Biochemist: The target is thymidylate kinase from Gammaproteobacteria, and the binder is a nanobody, with each chain numbered sequentially.

Target: MSYARGRLITLEGGEGAGKTTQARFIAAWLRAQGREVVTTREPGGSPLAEAIRRLVLADWNEGVAPITELLLIFAARSAHLQATVLPALQRGCDVVCDRFVDASWAYQGAGRGVEAHKLAAIEQMVLGDLRPDLTLVFDIDPSVGLARAQGRGDTNRFEAETLAFMQRVRQAYLDRAASEPQRCVVIDASLPSDAVGERIQKILEQRL

Starting design: EVQLVESGGGLVQAGGSLRLSCVASGIDIEDQAMAWYRQPPGNERDWVATILIFGIFYADSVKGRFTVSRDNAKNTLYLQMNSLEPEDTATYYCWDFNAKIWGQGTLVTVSS

Structure prediction before any mutation:
């Protein structure tokens, strides 16, 4: 008798990478394989986690320091794990999660400048031994995404500070994927959605 | 179907303020990278501001005067424009990076 635990599949990447469409595809593919699937997202994914999401993403006159942002995100992550993710995994349900711990390394770490040792410490505190079984890193050059937004190819007016932030986030995702090749797969998100979906299906067949 | 509808434009005197709204339907804006652009008369669209999940960025010309925010309950993106100058006269558009759509635009005219 096999007591198969559910699998944690995470989607990572910067804005404009098309993760929502592919999360739906992954969930549908897993269900077609006979799996029970929970789709979720971070920050959020439980009533308490959604309340914390609203707090961290709200517009505060005092601002939100990078360390404060990190603590709120990990509080939401802890609530999400307890209420949604861990119960699903324990009953053999697969979880497809739009952003997880890698996003904190990319955004709060590389993006906002929180030191790596602080991220490592709170990751150990909240996750313990839990790691995603598969992480799909949707990679796209932020300058290409910006050109699509402008529609006229005039990206020279883009604020250099914004692009620099996006590039730090992108590079952090790539660095994490390179350091954990057994868990992470980088996907070229600049391709058409159908081509991305076909690549994902091959990955799912190979790794799951 | 995904739609973005801008509103709140109008005629205002220099030094005045306006708040623009961009109401989204067919998507939940909480997870979206979104931006404001503007098209001055006779010119191309210029970037104004971008809001990411963990970052808000402004063009140099509007820093300190314009503020982007979201109201997730109303599924609405806002642009608060203060200390308006005649150079801010433009049609203002919101943009969603994931859905890759524009709204119809709302005209702001700043008189001297």
């Amino acid at each position: 008798m096999s007591y198969a635990r559910g699998r944690l599949i995470t989607l990572e990447g910067g804005e404009g990478a098309g993760k929502t469409t592919q999360a739906r595809f992954i969930a549908a593919w897993l269900r077609a394989q006979g799996r029970e699937v929970v789709t979720t997202r971070e920050p959020g994914g439980s009533p308490l986690a959604e309340a914390i999401r609203r707090l961290v993403l709200a517009d505060w006159n005092e601002g939100v320091a990078p360390i404060t942002e990190l603590l709120l995100i990990f509080a939401a992550r802890s609530a999400h794990l307890q209420a949604t993710v861990l119960p699903a995994l324990q009953r053999g349900c697969d979880v497809v999660c739009d952003r997880f711990v890698d996003a904190s390394w990319a955004y709060q770490g590389a993006g906002r400048g929180v030191e790596a040792h602080k991220l490592a410490a709170i990751e150990q505190m909240v996750l313990g031994d839990l790691r995603p079984d598969l992480t799909l890193v949707f990679d796209i050059d932020p300058s290409v995404g910006l050109a699509r937004a402008q529609g006229r190819g005039d990206t020279n007016r883009f604020e250099a500070e914004t692009l620099a932030f996006m590039q730090r986030v992108r590079q952090a995702y790539l660095d994490r994927a390179a350091s954990e090749p057994q868990r992470c797969v980088v996907i070229d998100a600049s391709l058409p959605s159908d081509a991305v979906g076909e690549r994902i299906q091959k990955i799912l067949e190979q790794r799951l | 179907e995904v739609q973005l509808v801008e509103s709140g434009g109008g005629l205002v005197q220099a030094g005045g303020s306006l708040r623009l709204s961009c109401v989204a339907s067919g998507i939940d804006i909480e997870d979206q990278a979104m931006a404001w652009y503007r098209q001055p008369p006779g010119n191309e669209r210029d970037w104004v501001a971008t809001i990411l999940i963990f970052g808000i960025f402004y063009a140099d010309s509007v820093k300190g005067r314009f503020t982007v925010s979201r109201d997730n309950a109303k599924n609405t993106l806002y642009l608060q424009m203060n200390s308006l100058e005649p150079e801010d006269t433009a049609t203002y558009y919101c943009w969603d990076f994931n859905a890759k759509i524009w709204g119809q635009g709302t005209l702001v005219t700043v008189s001297s």

How does it sit?

Structural biologist: All structures and binding effects here are computed, with no experimental test. CDR2 lays L52, I53, F54 and F57 against a largely hydrophobic surface that includes target L57, I73, Y107 and F165. CDR3 rests on target G16, L146, R148 and A149, while E30 in CDR1 pairs with target R41 and R53. This design is our initial reference.

Biochemist: What does L52Q do?

Structural biologist: The predicted effect is negative. Leucine lies against target E15, F165 and M166, and with glutamine no reliable pose emerges. A polar amide probably suits those greasy phenylalanine and methionine neighbours poorly.

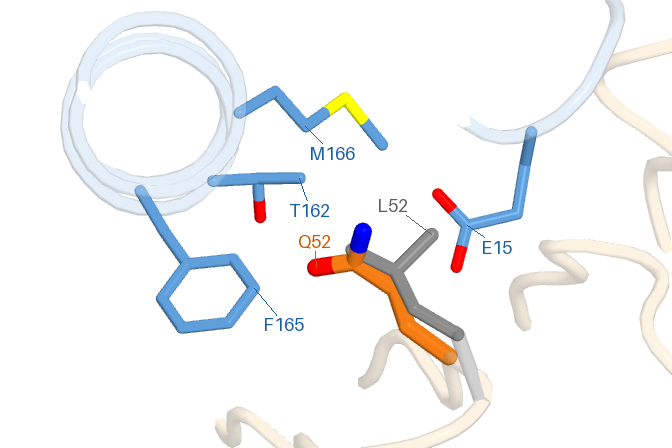
L52Q near target E15, F165 and M166, with the old side chain gray, the new one orange and target residues blue. Here and below, any dashes link polar atoms that lie close in one sampled model; the description keeps to bonds found in a majority of the models.

Biochemist: And F54S?

Structural biologist: Its predicted effect is strongly negative. The ring nestles among target P43, L57, E69, I73 and Y107. The serine variant has no dependable placement, presumably because so small a side chain leaves that pocket empty.

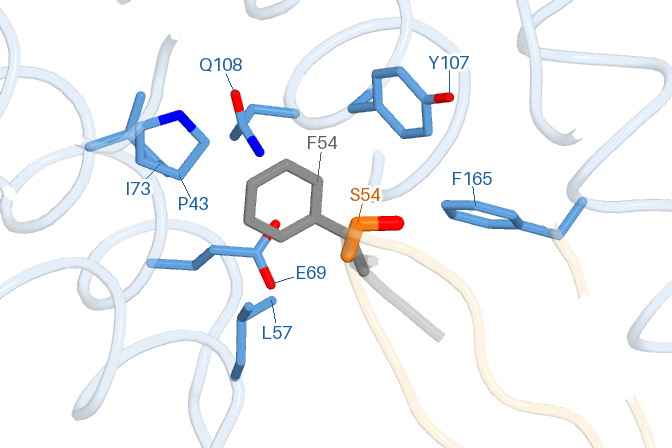
F54S amid target P43, L57, E69, I73 and Y107.

Biochemist: What about F57N?

Structural biologist: That is negative in the prediction. Binder F57 covers target E161, T162 and F165. Asparagine leaves the pose uncertain, and likely cannot replace the ring's broad nonpolar face.

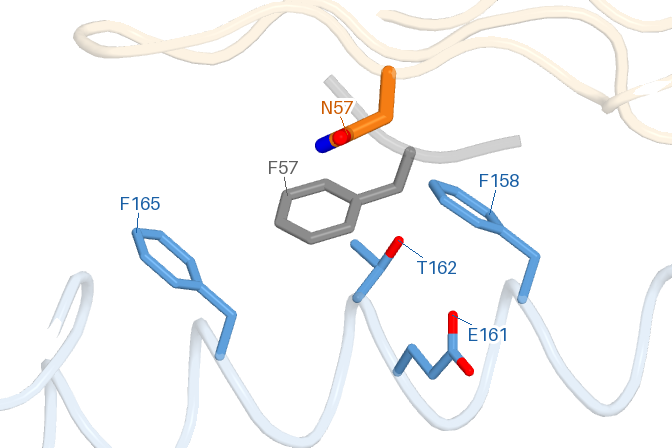
F57N beside target E161, T162 and F165.

Biochemist: How does D31S in CDR1 fare?

Structural biologist: The predicted effect is negative. The aspartate has no consistent target contact here and the variant has no trustworthy pose, so contacts don't explain it. Negative charge may help near the target's arginines.

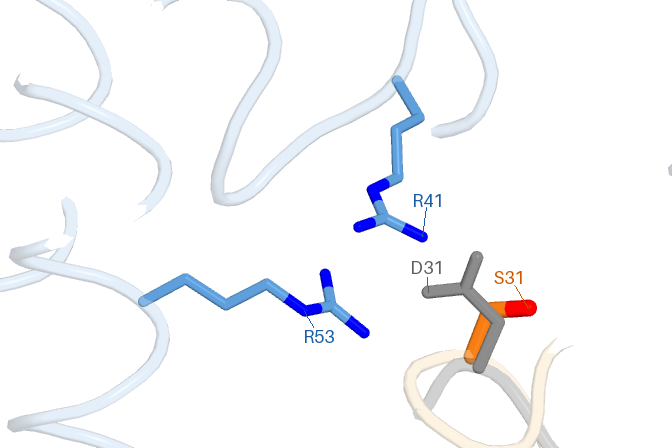
D31S with target R41 and R53.

Biochemist: And L52F?

Structural biologist: It is predicted to be about neutral. Phenylalanine keeps leucine's partners and adds target T162, while binder F54 loses touch with target L57. The position seems to accept either hydrophobic residue, so leucine stays.

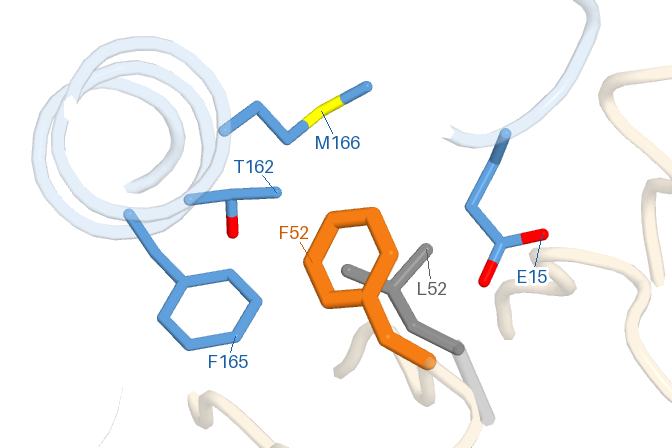
L52F among target E15, T162, F165 and M166.

Biochemist: What happens with F97Y in CDR3?

Structural biologist: The predicted effect is positive, making this the reference. Tyrosine keeps the contact with target L146 and also reaches F158, although binder W95 slips off target R148. The added reach may account for the gain; no hydrogen bond appears for the hydroxyl.

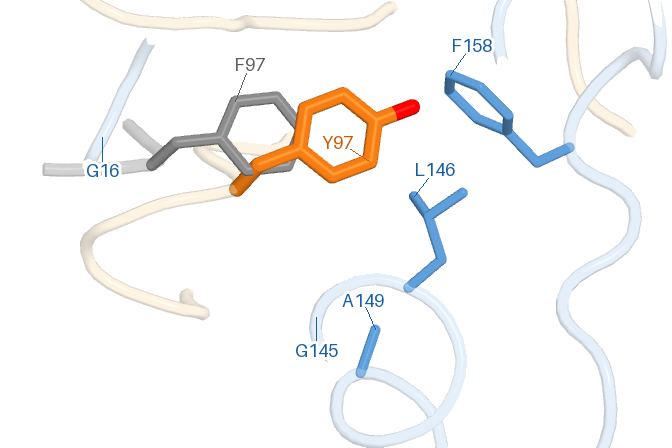
F97Y near target G16, L146 and F158.

Biochemist: What about Q32G+I53V+F54E+N98Q?

Structural biologist: Together their predicted effect is strongly negative, and the pose is unresolved. In the reference, Q32 grazes target E15, I53 lies on target L57, R99 and Y107, N98 touches target G16, and F54 fills its pocket. Burying glutamate near target E69 is a plausible culprit, but the changes cannot be separated.

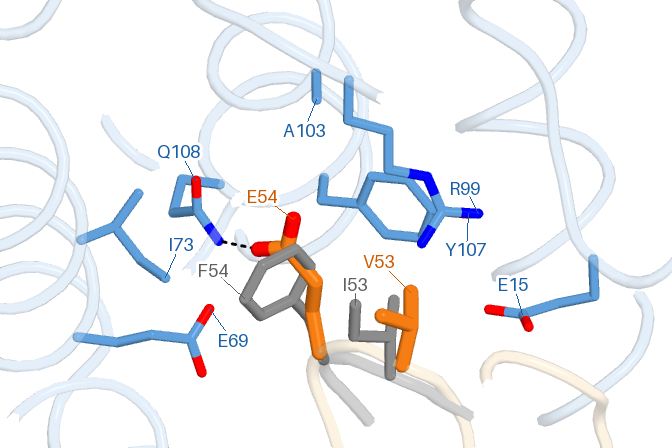
F54E+I53V with target E15, E69, I73, R99 and Y107.

Biochemist: And I53N alone?

Structural biologist: The prediction is strongly negative. Isoleucine provides that side-chain packing plus a backbone hydrogen bond to target E15. Asparagine gives no convincing pose. It could in principle keep the backbone bond, so lost nonpolar packing is the likelier cause.

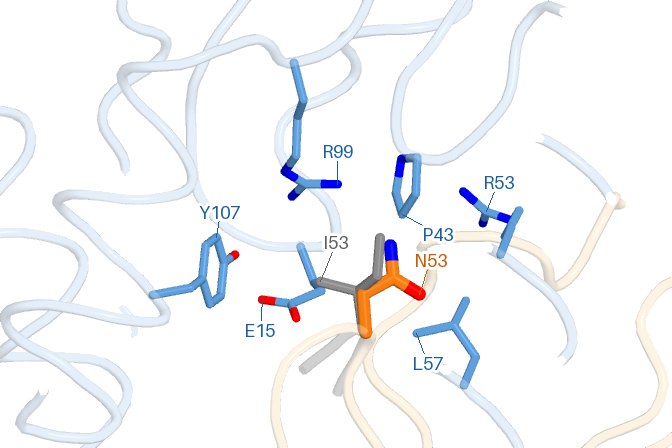
I53N, laid onto the earlier design's pose, near target E15, L57, R99 and Y107.

Biochemist: What does D31R do?

Structural biologist: It has a strongly negative predicted effect. In the current reference, D31 forms salt bridges with target K19 and R99, despite lying near target D98. With arginine the binder is not reliably placed, plausibly because the reversed charge turns attraction into repulsion.

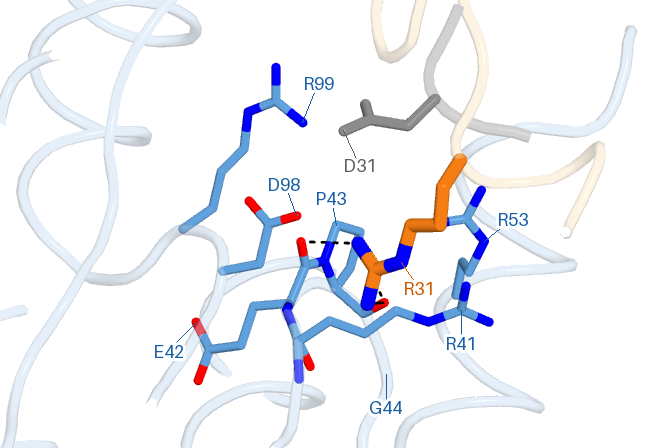
D31R near target R41, R53, D98 and R99.

Biochemist: How about I56R in CDR2?

Structural biologist: Here the predicted effect is positive, and the change is carried forward. Isoleucine makes no lasting contact, whereas arginine hydrogen-bonds to the backbone of target L57 and rests against target D59. Its length and polar tip seem to put an idle position to work.

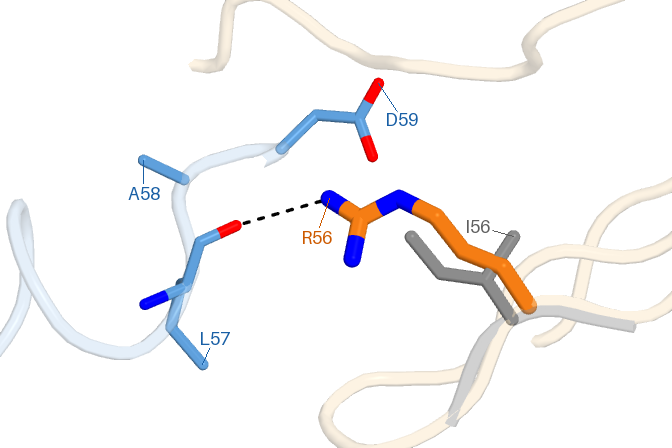
I56R beside target L57, A58 and D59.

Biochemist: And F54I?

Structural biologist: Strongly negative, by the prediction. Isoleucine keeps target E69 and I73 and picks up V56, but loses P43, L57 and Y107. Binder I53 also leaves target L57 and Y107, and binder D31 loses its bridge to target R99. Hydrophobicity alone appears insufficient; the ring's size and shape probably seat the neighbouring residues too.

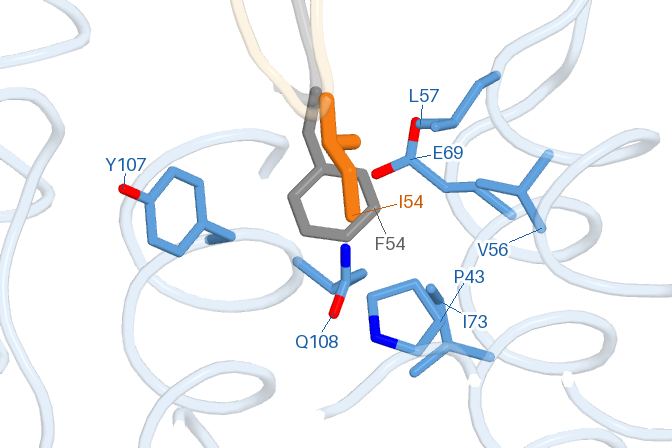
F54I amid target V56, L57, E69, I73 and Y107.

Biochemist: What of F54N?

Structural biologist: The predicted effect is again strongly negative. No credible pose remains, consistent with a small polar group failing to fill the space between target P43, I73 and Y107.

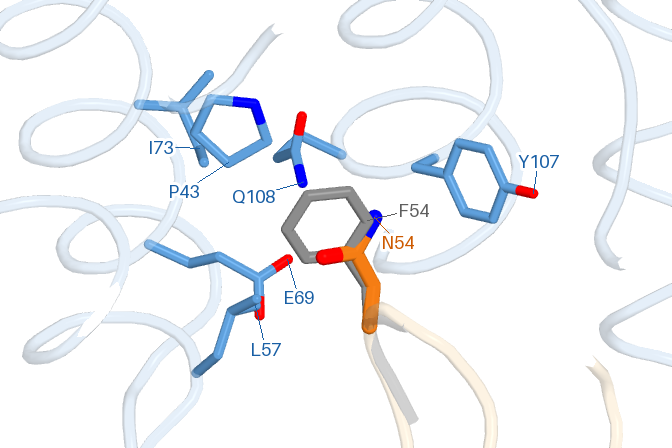
F54N, laid onto the earlier design's pose, among target P43, L57, I73 and Y107.

Biochemist: How does K100N in CDR3 turn out?

Structural biologist: Its predicted effect is positive, so it joins the reference. Both residues lie against target R148, and asparagine may help by removing a positive charge beside that arginine. Binder Y97 gains target E15 and G16, and binder S69 meets target D59. However, binder L52 leaves target M166, and the backbone bond from I53 to target E15 disappears.

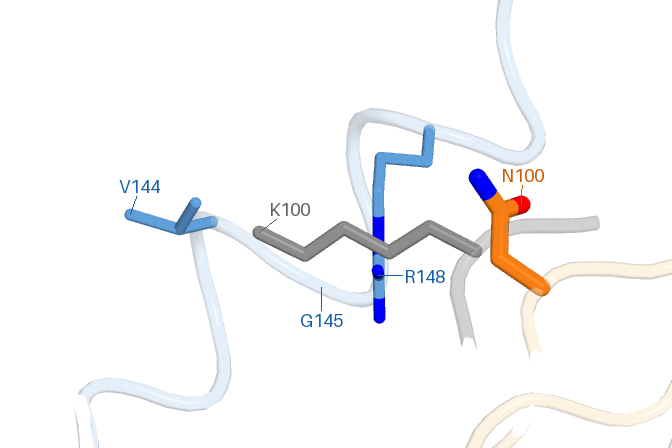
K100N beside target V144, G145 and R148.

Biochemist: And D31Y+F57E+Y58W+N98A?

Structural biologist: The combination's predicted effect is strongly negative. Binder D31, by now paired with target R53, trades that salt bridge for tyrosine packing and hydrogen bonds around target P43 and R53. Binder E57 loses the ring's packing and sits near the like-charged target E161. W58 and A98 lose faint contacts with target E161 and G16, respectively. The losses at binder position 57 may outweigh the tyrosine's new contacts, though no change is isolated.

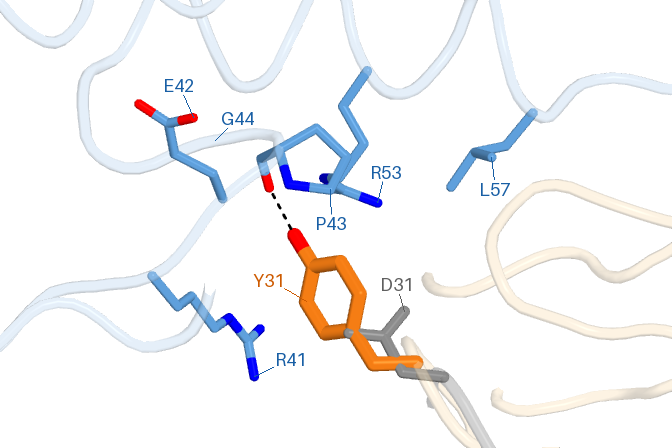
D31Y near target R41, E42, P43 and R53.

Biochemist: What about Q32H+A33G+I53L+N98D?

Structural biologist: The predicted effect is positive, and all are carried forward. H32 brushes target E15 as glutamine did, and G33 touches it less than alanine. L53 keeps target L57 and R99, gives up Y107 and restores the backbone bond to E15. Binder D98 goes from asparagine's glancing contact to packing on target E15 and G16, with a hydrogen bond to the G16 backbone. Binder L52 also regains target M166. A closer fit to the target's E15–G16 loop may explain the gain, but credit belongs to the set.

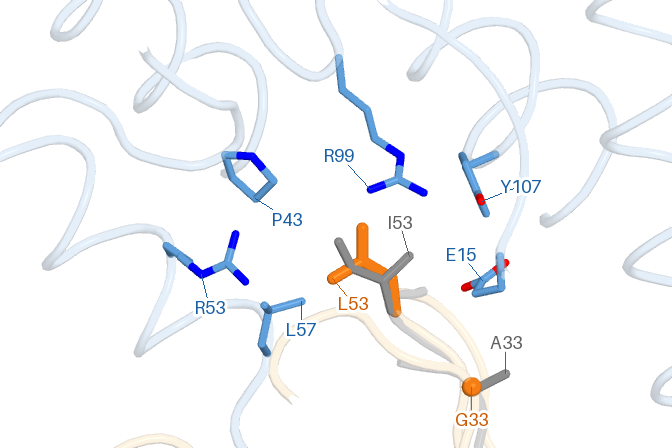
I53L+A33G with target E15, L57, R99 and Y107.

Biochemist: And W95F in CDR3?

Structural biologist: That carries a strongly negative predicted effect. Tryptophan spans target L146, R148 and A149, while phenylalanine misses L146. Binder Y97 also loses target E15, G16 and M166, suggesting that the larger ring helps hold its neighbour in place.

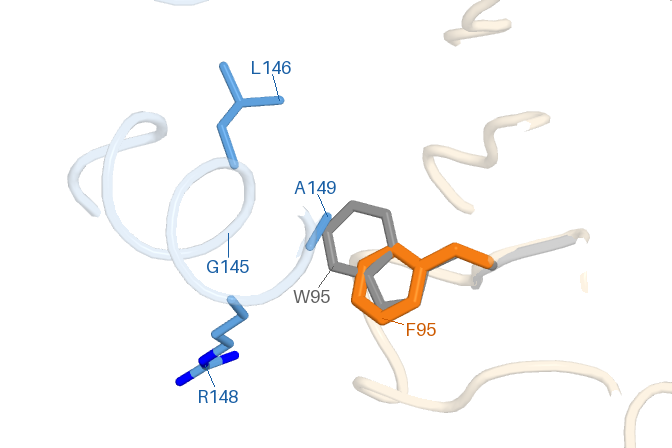
W95F against target L146, R148 and A149.

Biochemist: Which design is best overall?

Structural biologist: The one carrying Q32H+A33G+I53L+I56R+F97Y+N98D+K100N. Its predicted effect relative to the start is strongly positive, and its modelled interface is confident.

Final design: EVQLVESGGGLVQAGGSLRLSCVASGIDIEDHGMAWYRQPPGNERDWVATILLFGRFYADSVKGRFTVSRDNAKNTLYLQMNSLEPEDTATYYCWDYDANIWGQGTLVTVSS

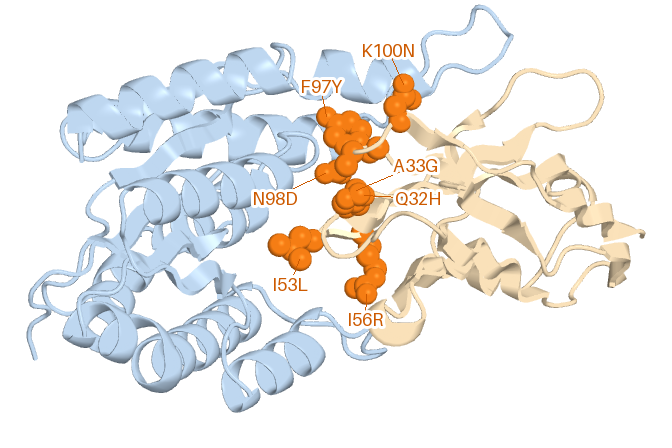
The whole final complex, with the target pale blue, the binder pale orange and side chains that differ from the start as orange spheres.

Biochemist: So what does this target want from a binder?

Structural biologist: The predictions favor a hydrophobic CDR2 core: phenylalanine at 54 in the pocket by target I73 and Y107, leucine or isoleucine at 53, leucine or phenylalanine at 52, and a ring at 57 over target F165. In CDR3 they favor W95 and Y97 against the target helix bearing L146.

Around that core, they favor acidic binder residues at 30 and 31 facing the target's arginines, arginine at 56 reaching the target backbone, and neutral asparagine at 100 beside target R148. Binder D98 suits the target's G16 loop, though it is assessed only alongside other changes. The modelled framework adds salt bridges from D46 to target R157 and from K63 to target E161, plus hydrogen bonds to target E159.

They disfavor polar replacements at binder positions 52, 53, 54 and 57, smaller side chains at 54 or 95, and losing or reversing the charge at 31.